# Substitutions in a minibinder for a PqqD family chaperone

The target is a PqqD family peptide modification chaperone from Pontixanthobacter, or possibly one domain of it.

Target sequence: MSAIRKASGEFIETDVDDETIIVSLASGELFSVKETGLAIWKLIDGSRDRGQLITALSAAYSVDETEIAYDIDAFLTDAARAGLLA

Starting binder, 91 residues: SDEIEEIIKQLQELLKNPKGRKKLKEIVDVFEEAEEETEEEDIKEAIEEAIERLEEEEKDEEGKELLRLLRKLFKIKPDAFRFKLKKPKKN

This is the structural model for those sequences.
Amino acid sequence: MSAIRKASGEFIETDVDDETIIVSLASGELFSVKETGLAIWKLIDGSRDRGQLITALSAAYSVDETEIAYDIDAFLTDAARAGLLA
Amino acid sequence: SDEIEEIIKQLQELLKNPKGRKKLKEIVDVFEEAEEETEEEDIKEAIEEAIERLEEEEKDEEGKELLRLLRKLFKIKPDAFRFKLKKPKKN
Repeated sequence: MSAIRKASGEFIETDVDDETIIVSLASGELFSVKETGLAIWKLIDGSRDRGQLITALSAAYSVDETEIAYDIDAFLTDAARAGLLA
Repeated sequence: SDEIEEIIKQLQELLKNPKGRKKLKEIVDVFEEAEEETEEEDIKEAIEEAIERLEEEEKDEEGKELLRLLRKLFKIKPDAFRFKLKKPKKN
């Protein structure tokens, strides 16, 4: 399984307060990424596959891997559909 | 796609300035509130009304340009104005 990477160059992002606003260059879609989604987004740096993301966030939030996996899978699905992942 | 790319380039210029980034967040907050208060099938209309209201109230030239660019994006892809990558949950 390959490390998950952001499609750098396919979106812009800007940090404001406790969130990041992302605009897809391909679709023009706007996303407000906060809370758990922002934690996931910040960990996608090309060094972790899906399982490693789950393990890292499970440890960081002290929650069962099964519980956080739902959130991570939903996030990755949405991000991939929006063209944000390589 | 070329039109969207041009709009995004202009957005990037405005967002180099911290004031522009703050203004964008203020605008997005209004859109999120309008979306939250509205039935799914009416969200497009609610966003359009929010843009119109913001355009009438905005006095800052940077804010006016941001709204102009967002209106152009909205006209090209109105169904793509979804403001959360994932719905937030309470901890």

The site spans target strands and loops from I12 to E35, with neighboring helices that include T36 and F75. All structures and binding effects here are computed, not measured. Each variant substitutes residues in the template, the best binder so far, and is compared with it.

## 1. K77N

What happens when a loop lysine becomes asparagine?

Result: K77N is expected to be a much stronger binder. The starting design has no reliable placement on the target, whereas this variant docks with N77 hydrogen-bonded to the backbone of target S27. The short amide plausibly anchors the loop. This becomes the template.

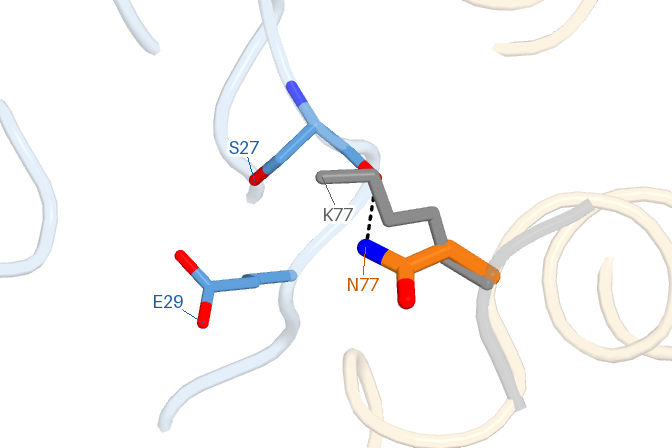
K77N near target S27 and E29, with the old side chain gray, the new one orange and target residues blue. Each close-up shows one of several predicted models, with close polar atoms joined by dashes; the discussion ignores those that don't recur across predictions.

## 2. I4G

What does removing a side chain from helix 1 do?

Result: I4G is predicted to be highly damaging. I4 rests against target A26 and S27, and with glycine the binder loses its well-defined placement. Lost packing and a more flexible helix may both contribute.

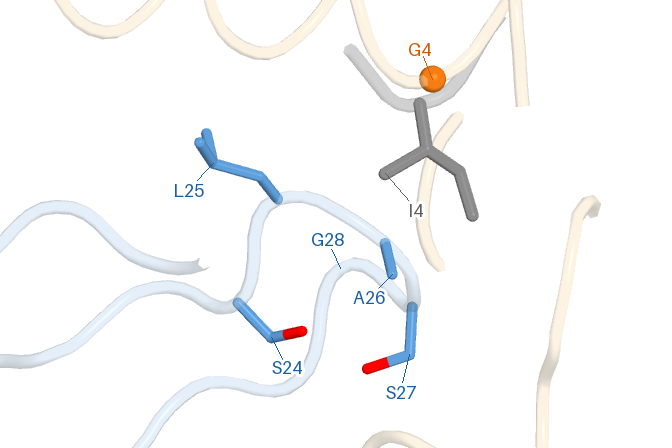
I4G beside target residues S24 to G28.

## 3. E5L/I8N

Can neighboring helix 1 positions trade polar and nonpolar character?

Result: E5L/I8N is expected to be a weaker binder. Position 5 only grazes target L25 either way. N8 hydrogen-bonds to the backbone of target S24 and L25 but loses isoleucine's packing against target I12 and V23. That nonpolar patch probably prefers a hydrocarbon, though neither substitution is isolated.

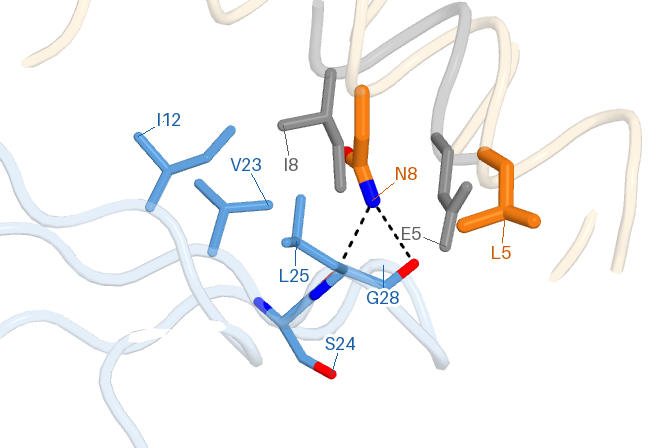
E5L/I8N with target I12, V23, S24 and L25.

## 4. K22H/L70F

How do rings fare in helices 2 and 4?

Result: K22H/L70F is predicted to be tolerated, without a gain. H22 replaces lysine's salt bridge to target D17 with a hydrogen bond and leans on target V16, which may compensate. F70 meets target L30 as leucine does.

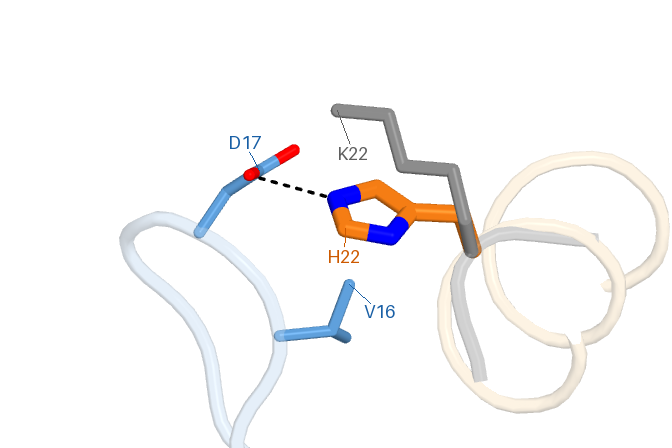
K22H with target V16 and D17.

## 5. K25R/D79T

What follows from arginine in helix 2 and threonine in a loop?

Result: The prediction for K25R/D79T is weaker binding. K25 lies along target V16, D17 and E19, while R25 forms salt bridges with target D17, D18 and E19. Position 79 stays at the fringe of target E29. These seemingly favorable contacts do not explain the decline.

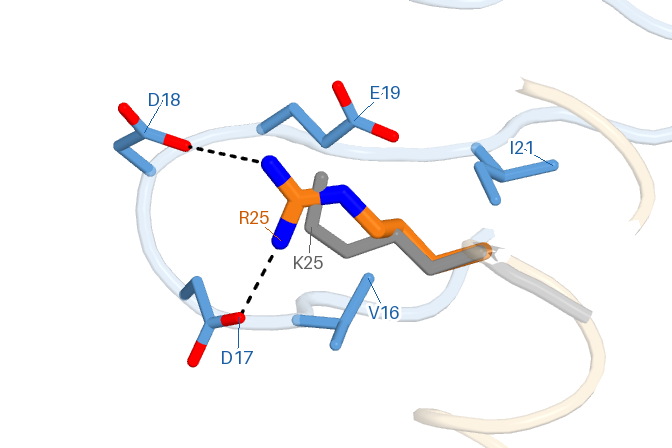
K25R with target V16, D17, D18 and E19.

## 6. A80M

Does a longer side chain matter at loop position 80?

Result: A80M is predicted to make little difference. Methionine loses alanine's contact with target E29 but keeps the backbone hydrogen bond to target L30, suggesting that the main chain matters more here.

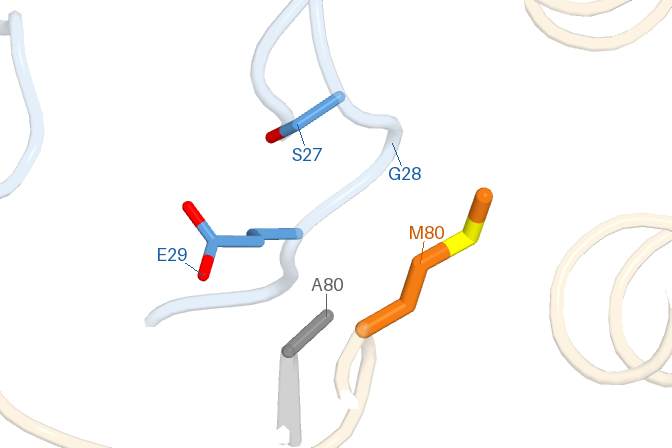
A80M near target S27, G28 and E29.

## 7. D79E/F83M

What if the loop takes a longer acid and loses a ring?

Result: D79E/F83M should be tolerated, with predicted binding about the same. Position 79 loses its faint contact with target E29. Methionine takes over from phenylalanine against target L30, so an aromatic ring seems unnecessary.

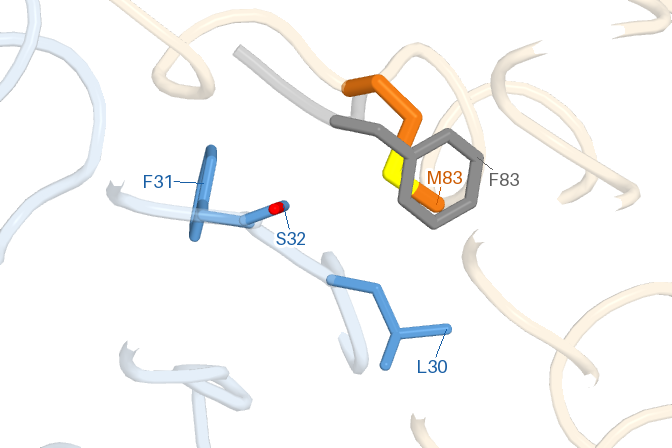
F83M with target L30, F31 and S32.

## 8. Q12L/N77Q

How does leucine in helix 1 combine with a longer loop amide?

Result: Q12L/N77Q is expected to be a far weaker binder. Position 12 still contacts target I12, but Q77 only brushes target S27, losing the hydrogen bond. Binder K22 also loses its salt bridge to target D17. Glutamine may be too long for the anchor, although Q12L could share responsibility.

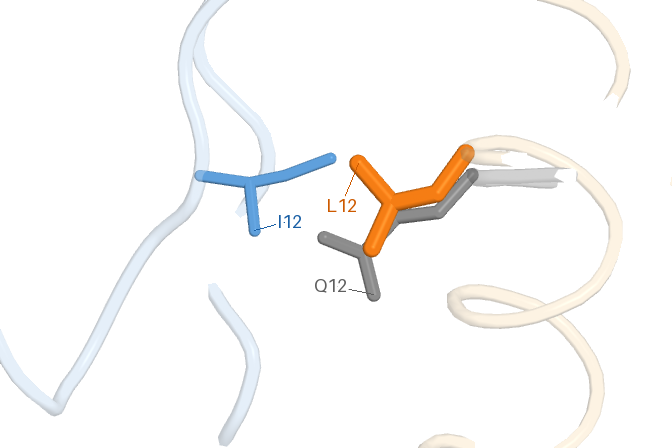
Q12L beside target I12.

## 9. L11F/L73A

What if a leucine grows in helix 1 and another shrinks in helix 4?

Result: L11F/L73A is predicted to be severely damaging. L11 and L73 lightly touch target V23 and G28, respectively; F11 instead meets target I12, and A73 skims target L25. Binder I4 loses target A26 and S27, and binder I8 loses target V23, suggesting that helix 1 is displaced.

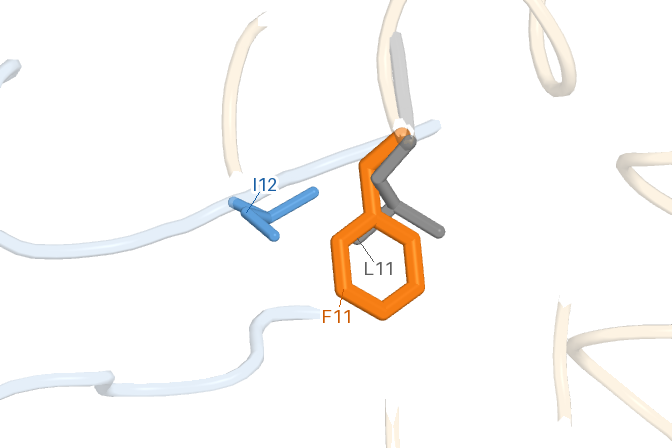
L11F near target I12, with the old binder laid onto the new pose.

## 10. I4S/K22D

What do serine in helix 1 and an acid in helix 2 bring?

Result: Much weaker binding is expected for I4S/K22D, which has no dependable docked position. Serine removes nonpolar bulk beside target A26 and S27, while aspartate could repel target D17, the lysine's former partner. Either might account for the loss.

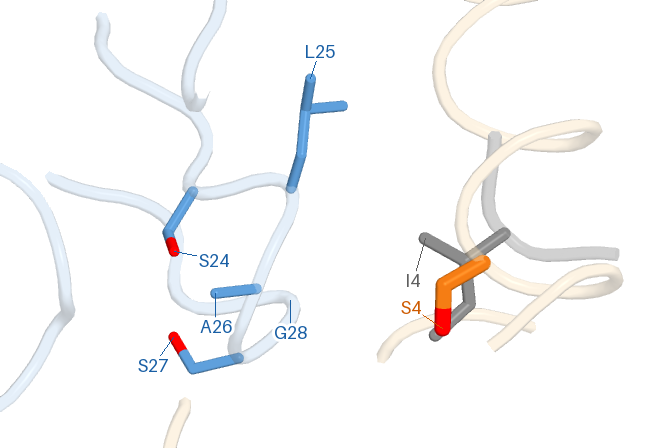
I4S beside target residues S24 to G28.

## 11. K86E

Does reversing a charge in the binder's tail matter?

Result: K86E is predicted to be tolerated, with no real change. Glutamate loses lysine's contact with target A74 and brings a like charge near target D78. The backbone hydrogen bond to that aspartate persists, perhaps making the side chain secondary.

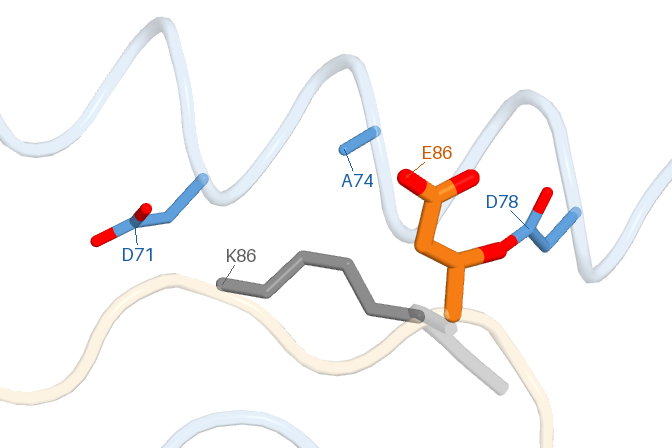
K86E with target D71, A74 and D78.

## 12. F81P/R82K

What do proline and lysine do at adjacent loop positions?

Result: Predicted binding for F81P/R82K is essentially unchanged. Proline gives up phenylalanine's contact with target L30, and position 82 remains marginal near target E29 and F31. Binder L73 settles against target G28, possibly offsetting the loss.

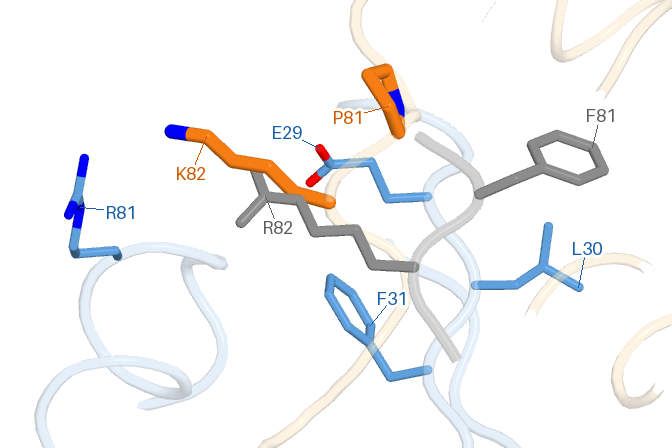
F81P/R82K with target E29, L30, F31 and R81.

## 13. L85I

Does side-chain branching matter at loop position 85?

Result: L85I is expected to bind about as well as the template. Leucine contacts target F31 and F75, whereas isoleucine contacts target G37 and F75. Binder F83 now reaches target F31, so nonpolar coverage appears to be preserved.

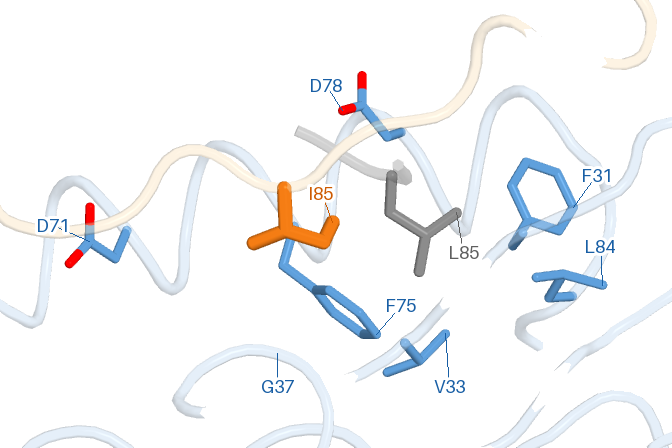
L85I with target F31, G37 and F75.

## 14. I4V/L24M

How do conservative substitutions in helices 1 and 2 fare?

Result: I4V/L24M is predicted to be very damaging. M24 keeps leucine's contact with target I21, but V4 only skims target L25 to G28, where isoleucine fits against A26 and S27. Together with I4G, this suggests that position 4 needs isoleucine's reach, though L24M may contribute.

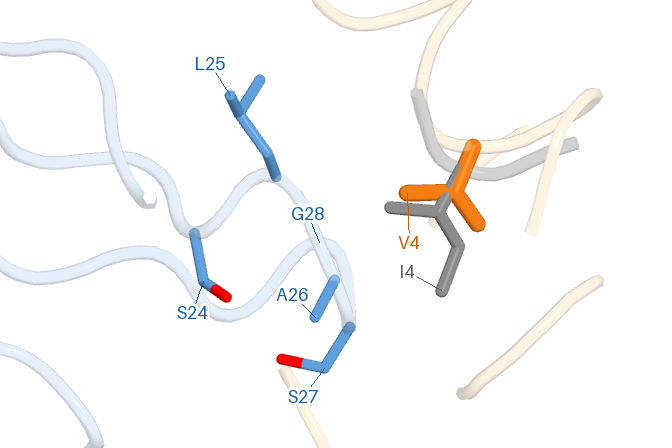
I4V beside target residues S24 to G28.

## 15. F83L/K87G

What happens when two tail side chains get smaller?

Result: F83L/K87G is predicted to be advantageous. L83 keeps the contact with target L30. Whereas K87 grazes target D78, G87 lies lightly against target T36, G37, I40, D71 and F75, and binder P88 gains a backbone hydrogen bond to target T36. Glycine may let the tail approach these helices, but credit belongs to the pair. Both join the template.

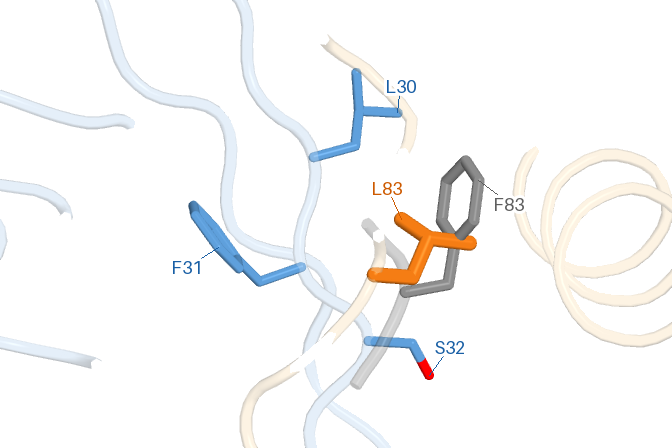
F83L with target L30, F31 and S32.

## 16. R82Y/L85V

How does the loop respond to tyrosine and valine?

Result: R82Y/L85V is expected to be a weaker binder. Y82 contacts target L30 and S32, where arginine has no lasting partner. V85 retains target F31, V33 and F75 and adds a backbone bond to target S32, but loses target A79. Binder N77 loses its bond to target S27, and the backbone bond to target L30 moves from binder A80 to F81. This apparent loop shift may outweigh the gains.

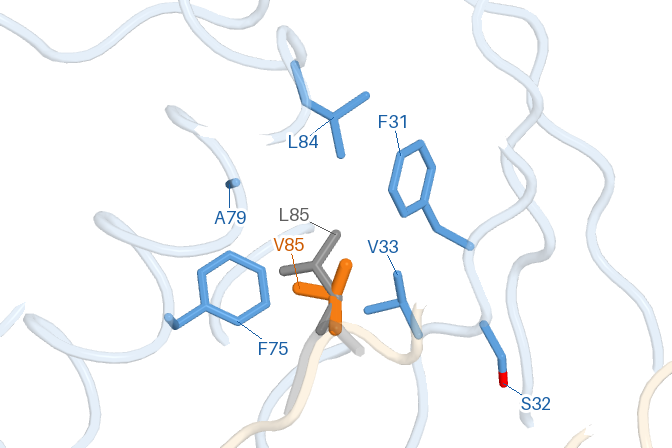
L85V with target F31, S32, V33, F75 and A79.

## 17. I8V/R21K

What comes of trimming side chains in helices 1 and 2?

Result: I8V/R21K is expected to be a stronger binder. V8 keeps isoleucine's contacts with target I12, V23 and L25, and K21 keeps arginine's with target V16. Elsewhere, binder L73 gains target G28 while binder V28 loses target I21. The contacts offer no clear explanation for the improvement. Both substitutions are kept.

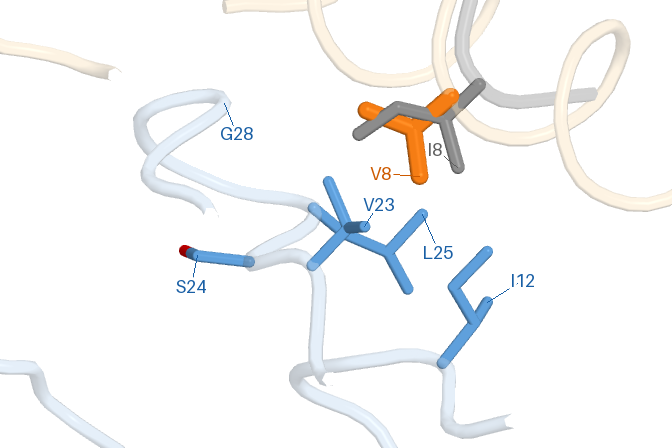
I8V with target I12, V23 and L25.

## The final design

The best design combines K77N, F83L/K87G and I8V/R21K. It has a confidently modelled interface and is expected to be a much stronger binder than the start.

Final sequence: SDEIEEIVKQLQELLKNPKGKKKLKEIVDVFEEAEEETEEEDIKEAIEEAIERLEEEEKDEEGKELLRLLRKLFKINPDAFRLKLKGPKKN

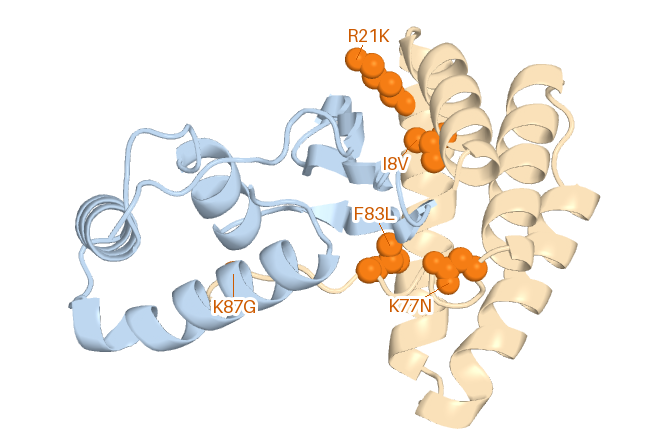
The final complex, with the target pale blue, the binder pale orange and side chains that differ from the start as orange spheres.

## What does this target want?

The predictions favor asparagine at binder position 77, bonded to the backbone of target S27, and isoleucine at position 4 against target A26 and S27. They favor an aliphatic residue at position 8 for target I12, V23 and L25, and leucine or isoleucine at 85 near target F75.

Along the tail, the preferred models have a backbone bond from position 80 to target L30, a nonpolar residue at 83, and glycine at 87 with binder P88 reaching target T36. Binder K22 and K25 complement target D17 and E19, although extra salt bridges bring no assured gain.

The predictions argue against shrinking position 4 and, less certainly because the substitutions come in pairs, against a longer amide at 77, a polar residue at 8, an acid at 22, or combining a larger residue at 11 with a smaller one at 73.